# Mutating an antibody Fv against a bacterial HMA domain-containing protein

The starting design is an antibody Fv that does not settle into any reliable modelled position on its target, a bacterial HMA domain-containing protein (possibly just one domain of it). All structures and binding effects described here are computed, not measured.

Target sequence: MGAEDYQILTASAMQNILVFKTNIQSEGDLHIVKQIMCAIGIEDWNVDRKDIDCVLRVVSNEFSETQMIAHVTAAGFVCEELE

Starting design: VH: DVQLQESGPSLVKPSQTLSLTCSVTGDTSTVGFLSWIRKFPGNRLEYMGYVYIGDITYYNPSLKSRISITRDTSKNQYYLDLNSVTTEDTATYYCANLSFDYWGQGTLVTVSA VL: DIVLTQSPATLSVTPGNSVSLSCRASQSVDDDLHWYQQKSHESPRLLIKYASERESGIPSRFSGSGSGTDFTLSINSVETEDFGMYFCQQGYINSLTFGGGTKLEIK

Backbone model:
Amino acid sequence: MGAEDYQILTASAMQNILVFKTNIQSEGDLHIVKQIMCAIGIEDWNVDRKDIDCVLRVVSNEFSETQMIAHVTAAGFVCEELE
Amino acid sequence: DVQLQESGPSLVKPSQTLSLTCSVTGDTSTVGFLSWIRKFPGNRLEYMGYVYIGDITYYNPSLKSRISITRDTSKNQYYLDLNSVTTEDTATYYCANLSFDYWGQGTLVTVSA
Amino acid sequence: DIVLTQSPATLSVTPGNSVSLSCRASQSVDDDLHWYQQKSHESPRLLIKYASERESGIPSRFSGSGSGTDFTLSINSVETEDFGMYFCQQGYINSLTFGGGTKLEIK
């Protein structure tokens, strides 16, 4: 594994992974969340809608958990930090 | 529920700036994006753009040099400024939320000398 | 820009009959196509979101279908309160666009 490969892996590992309990469920909900993520420039996110907590996972170096909660709740969703 | 209401002048002279306000009342926590849309005579609708949290904006490229959308969260008010208007900017102006399930009543703005 | 072409421009119908309104996109918008009703002197009213999902409070006589480029709004047994303008709108890209509208009028 070359140094460049190590740096690519290291850069990925140093990105913050933020995880939240939500009530994001319907396809319409996902479209709203997609618009939020596009607006703030987040490309790597998903929602596990089969999980009882509808877990939102976000990869971001730019946003804190508090900032993400503000974005998601402003769209009308419940959003709490998940440990 | 949320209520949106547009306000501003109904008559603007060419070359002036058209300035409108969208006031949001009710459950304001459900309005993260605020969009402006206009309907021309002849029933053509045009999406103008939005402002979002953190003052992130999107502007229709056809308007980008003339449009500004801003907000004042302490007042739950959103603003549209359209510079250098012509008679072709005569339209009914609406504000709406992201999913377009809440619209203001619309305000007719006439641009006339 | 994604152009939405609605047809027909005007549709005359006797109440009780069913109609279909067409919206064609110049390129695929997946299911990100929405339908609105606008009566005289009113704001647009969302009817159908994401091609086929009826908005809360919208009567079941309204239904939507299609994906990609070809979309249809169907009104089963048109009622007198249904007359007015109908618009489609794509949300697939930030440059949101509306169709030119179909006027539904009494025959």

The prefixes H: and L: mark the binder's heavy and light chains. Numbering runs sequentially along each chain and follows no antibody scheme. Each mutant is compared with the current lead, initially the starting design.

## L:Gly91 to Asn

Mutating L:Gly91 to Asn in CDR-L3 is predicted to be neutral. The loop gains an amide capable of hydrogen bonding, but neither version docks convincingly, so no partner can be assigned to it. The starting design remains the lead.

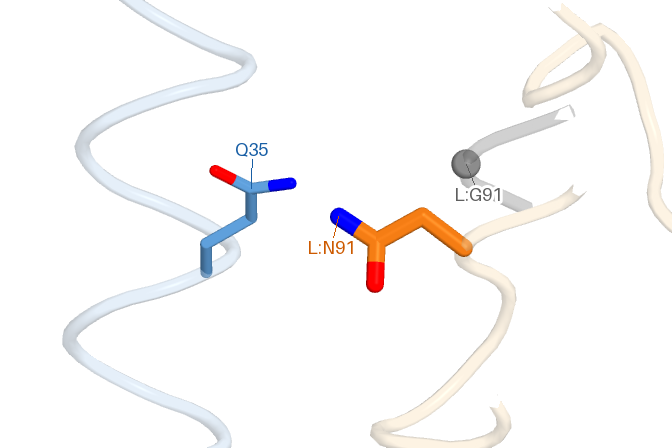
L:Gly91 to Asn near target Gln35, with the old residue in gray, the new side chain in orange and the target in blue. The close-ups each come from a single predicted structure, whose polar contacts are dashed; the text goes by what most predictions agree on, which may be fewer bonds.

## H:Phe33 to Glu and L:Asp31 to Gln

Together, H:Phe33 to Glu in CDR-H1 and L:Asp31 to Gln in CDR-L1 are predicted to be deleterious. One trades an aromatic ring for a negative charge, while the other removes such a charge. With no dependable pose before or after, contacts cannot explain the loss, and neither mutation can be singled out. Both are dropped.

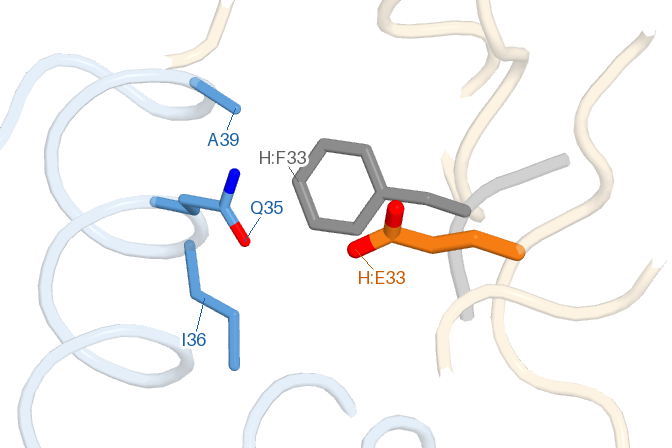
H:Phe33 to Glu, with target Gln35, Ile36 and Ala39.

## H:Tyr50 to Asn

With H:Tyr50 to Asn in CDR-H2, the modelled interface deteriorates. A small amide replaces a large ring, but the binder's placement is still uncertain, leaving the cause open. Tyrosine stays.

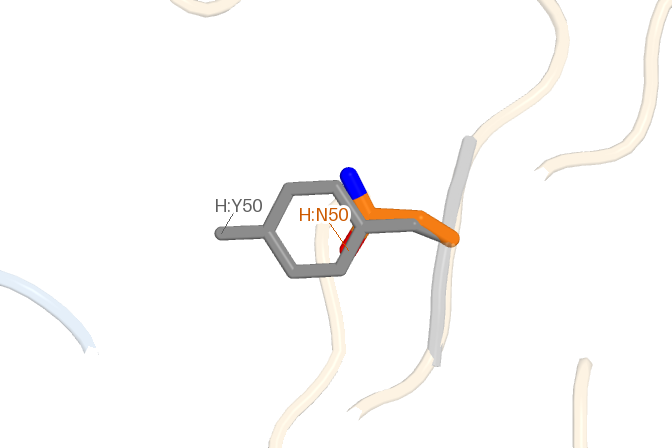
H:Tyr50 to Asn, with the old binder laid onto the new pose and no target residue close enough to draw.

## H:Gly54 to Asp

Changing H:Gly54 to Asp in CDR-H2 is predicted to be beneficial. The Fv now adopts a defined pose, in which the aspartate hydrogen-bonds to target His71. A carboxylate is a natural partner for a histidine NH, and it may supply an anchor that glycine cannot. This mutant becomes the current lead.

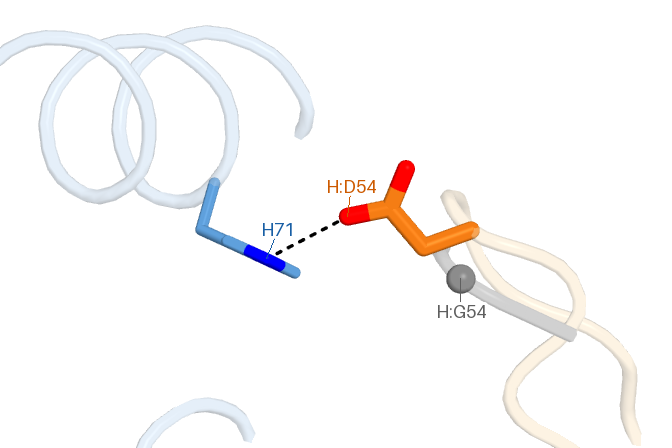
H:Gly54 to Asp beside target His71.

## H:Tyr50 to Ile and L:Tyr50 to Leu

When H:Tyr50 to Ile in CDR-H2 is combined with L:Tyr50 to Leu in CDR-L2, the modelled interface deteriorates sharply. In the lead, H:Tyr50 only grazes target Ala39, while L:Tyr50 rests against target Gly28 and His31. The mutant loses its defined pose. Branched side chains may be poor substitutes for flat rings, though the damage cannot be divided between the two sites. Neither mutation is kept.

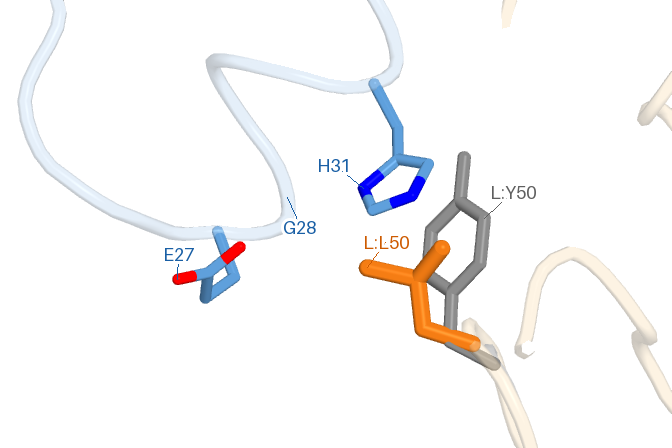
L:Tyr50 to Leu, with target Glu27, Gly28 and His31.

## H:Phe33 to Tyr

The mutation H:Phe33 to Tyr is predicted to be neutral. Phenylalanine lies against target Gln35, Ile36 and Ala39, whereas tyrosine keeps only Ala39. Elsewhere, H:Tyr50, H:Tyr52 and H:Leu98 gain packing against target Ala39, Ile40 and Gln35, respectively. Meanwhile, H:Gly32 loses its backbone hydrogen bond to target Ala74, and H:Ile56 leaves target Ala39. Gains and losses appear to cancel, and the lead is unchanged.

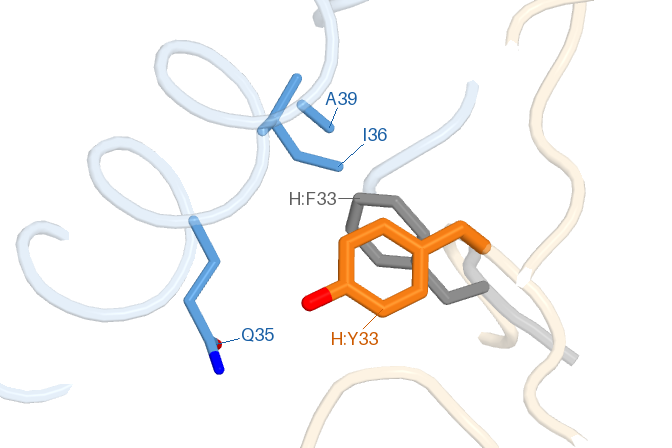
H:Phe33 to Tyr, with target Gln35, Ile36 and Ala39.

## H:Leu98 to Met

With H:Leu98 to Met in CDR-H3, the modelled interface improves. Leucine contacts target Ile32 and Ala75, while methionine lies along Ile32, Gln35 and Ile36. Its longer, unbranched side chain probably follows this largely hydrophobic helix face more closely. The mutation joins H:Asp54 in the current lead.

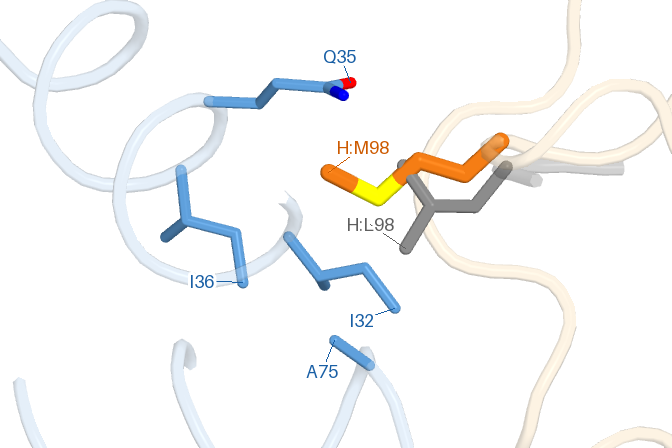
H:Leu98 to Met, with target Ile32, Gln35, Ile36 and Ala75.

## H:Met98 to Trp

Taking H:Met98 to Trp is predicted to be strongly deleterious. The fit against target Ile32, Gln35 and Ile36 gives way to an uncertain placement of the Fv. Since leucine and methionine are both accommodated, the rigid indole is probably too bulky. Methionine is retained.

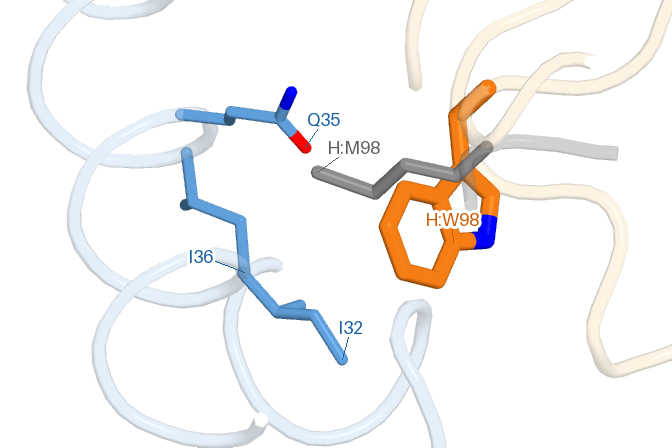
H:Met98 to Trp, with target Ile32, Gln35 and Ile36.

## L:Tyr50 to Lys

On mutating L:Tyr50 to Lys, the modelled interface deteriorates severely. In the current lead, this tyrosine leans on target His31 and hydrogen-bonds to target Gln35. With lysine, no reliable pose emerges. A flexible, charged chain probably cannot replace the ring's flat surface, a reading consistent with the earlier double mutant carrying leucine here. The lead keeps tyrosine.

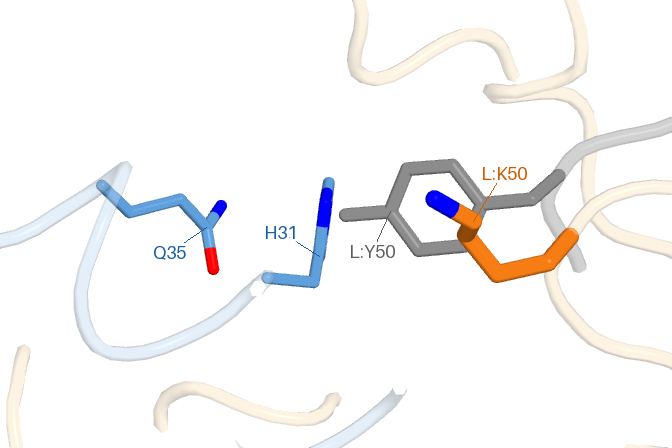
L:Tyr50 to Lys, with target His31 and Gln35.

## H:Ile53 to Ala

Trimming H:Ile53 to Ala in CDR-H2 is predicted to be neutral. Isoleucine covers target Ala70, His71 and Ala74, while alanine just brushes His71. H:Asp54 loses its hydrogen bond to that histidine, and H:Tyr52 leaves target Ala74 and shifts its hydrogen bond from the histidine's backbone to its side chain. New contacts may compensate: H:Phe33 meets target Ile36, and L:Glu53 hydrogen-bonds to target Ser26. The mutation is not carried forward.

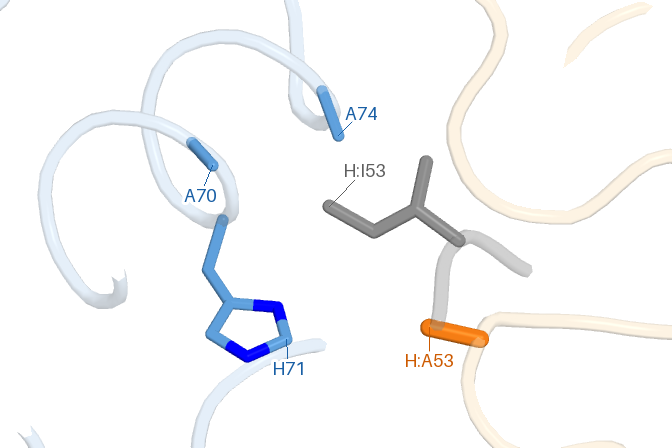
H:Ile53 to Ala, with target Ala70, His71 and Ala74.

## H:Tyr52 to His

The CDR-H2 mutation H:Tyr52 to His is predicted to be highly deleterious. Tyrosine bridges two helical segments of the target, touching Ile36, His71 and Ala74 and hydrogen-bonding to the His71 backbone. The mutant has no settled pose, perhaps because the shorter, more polar ring cannot span that gap. It is discarded.

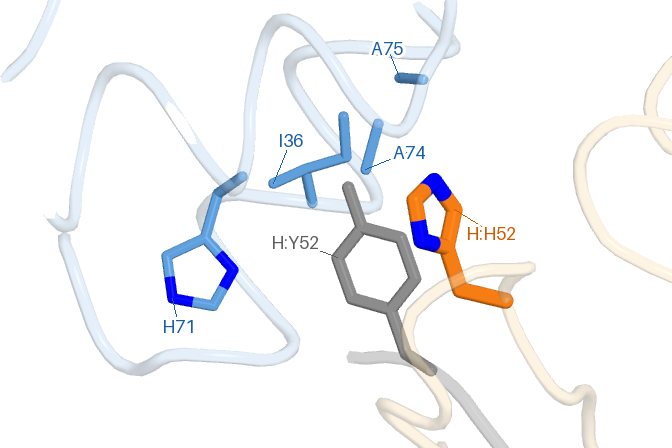
H:Tyr52 to His, with target Ile36, His71, Ala74 and Ala75.

## H:Thr30 to Ser and L:Gly91 to Asn

With H:Thr30 to Ser in CDR-H1 and L:Gly91 to Asn together, the modelled interface improves. Threonine skims target Ala75 and Gly76, and serine stays peripheral, also brushing Ala74. L:Gly91 has no consistent contact, but asparagine hydrogen-bonds to target Gln35.

That pairing of amides is a plausible cause, although neither mutation is tested alone in this lead. The same asparagine is predicted to be neutral in the starting design, so it may need an established pose, or the serine may contribute. Both enter the current lead.

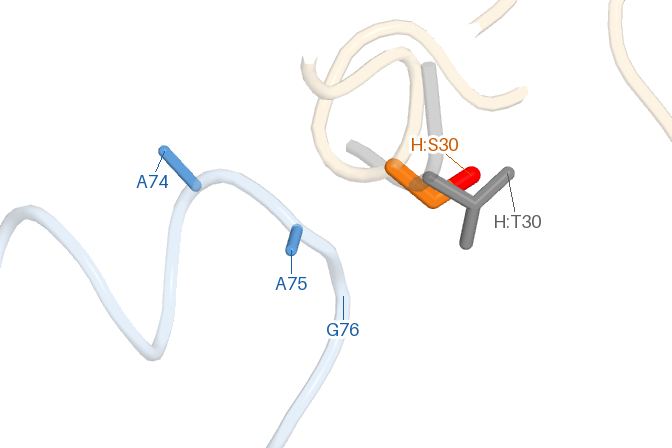
H:Thr30 to Ser, with target Ala74, Ala75 and Gly76.

## L:Tyr92 to Met

Changing L:Tyr92 to Met in CDR-L3 is predicted to be beneficial. Neither residue makes sustained contact with the target, so the effect seems indirect. The L:Asn91 backbone gains a hydrogen bond to target Gln35, L:Ile93 settles against the same glutamine, and H:Phe33 packs against target Ile36. Methionine may let the loop seat its neighbors better. This mutant takes over as the lead.

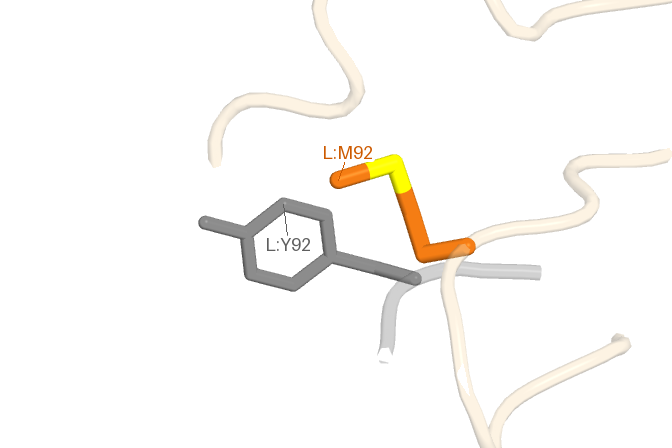
L:Tyr92 to Met, with no target residue close enough to draw.

## H:Tyr52 to Asn

After H:Tyr52 to Asn, the modelled interface deteriorates greatly. Without the ring against target Ile36, His71 and Ala74, and its bond to the His71 backbone, the Fv no longer docks reliably. Like histidine, asparagine can hydrogen-bond, which suggests that reach and packing surface also matter here. Tyrosine remains.

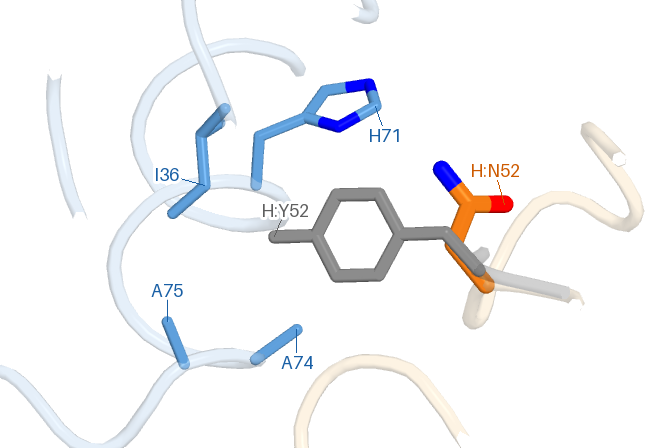
H:Tyr52 to Asn, with the mutant laid onto the earlier design's pose beside target Ile36, His71, Ala74 and Ala75.

## H:Tyr50 to Arg

Mutating H:Tyr50 to Arg is predicted to be strongly deleterious. Tyrosine makes only glancing contact with target Ala39, and arginine finds no steady target partner. Across the Fv, target Gln35 loses its bond to the L:Asn91 backbone and its packing with L:Ile93. The tyrosine may therefore support neighboring loops, which would also fit the setbacks with asparagine and the isoleucine-containing double mutant. Arginine is rejected.

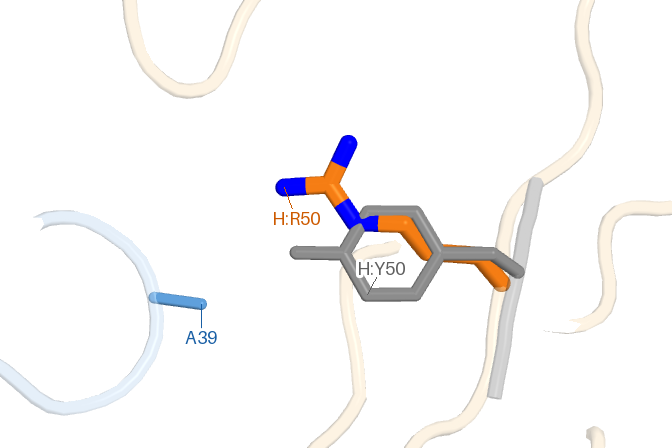
H:Tyr50 to Arg near target Ala39.

## The final design

The best design carries H:Thr30 to Ser, H:Gly54 to Asp, H:Leu98 to Met, L:Gly91 to Asn and L:Tyr92 to Met. Its modelled interface is well defined and far better than that of the start.

Final design: VH: DVQLQESGPSLVKPSQTLSLTCSVTGDTSSVGFLSWIRKFPGNRLEYMGYVYIDDITYYNPSLKSRISITRDTSKNQYYLDLNSVTTEDTATYYCANMSFDYWGQGTLVTVSA VL: DIVLTQSPATLSVTPGNSVSLSCRASQSVDDDLHWYQQKSHESPRLLIKYASERESGIPSRFSGSGSGTDFTLSINSVETEDFGMYFCQQNMINSLTFGGGTKLEIK

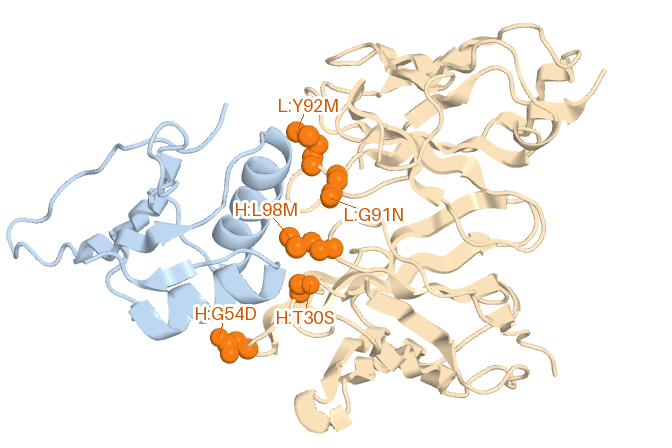
The final complex, with the target in pale blue, the binder in pale orange and side chains that differ from the start as orange spheres.

## What this target wants from a binder

The predictions favor hydrophobic packing across two helical segments, supported by hydrogen bonds. Around target His71 and Ala74, they favor a bridging tyrosine at H:52 and a hydrogen-bonding aspartate at H:54. H:Gly32 adds a backbone bond to target Ala74, while H:Ile53 tolerates trimming.

Along target Ile32 to Ile40, the favored arrangement has flexible methionine at H:98, an aromatic ring at H:33, and further packing from H:Ile56 and L:Ile93. Asparagine at L:91 engages target Gln35 through both side chain and backbone, apparently helped by methionine at L:92. Near target His31, L:Tyr50 supplies a flat ring and L:Asp31 a hydrogen bond.

The predictions argue against smaller polar residues at H:52, tryptophan's bulk at H:98, and replacing either H:Tyr50 or L:Tyr50. They also favor attention to positions such as H:50 and L:92, where side chains with little or no target contact still change the modelled interface.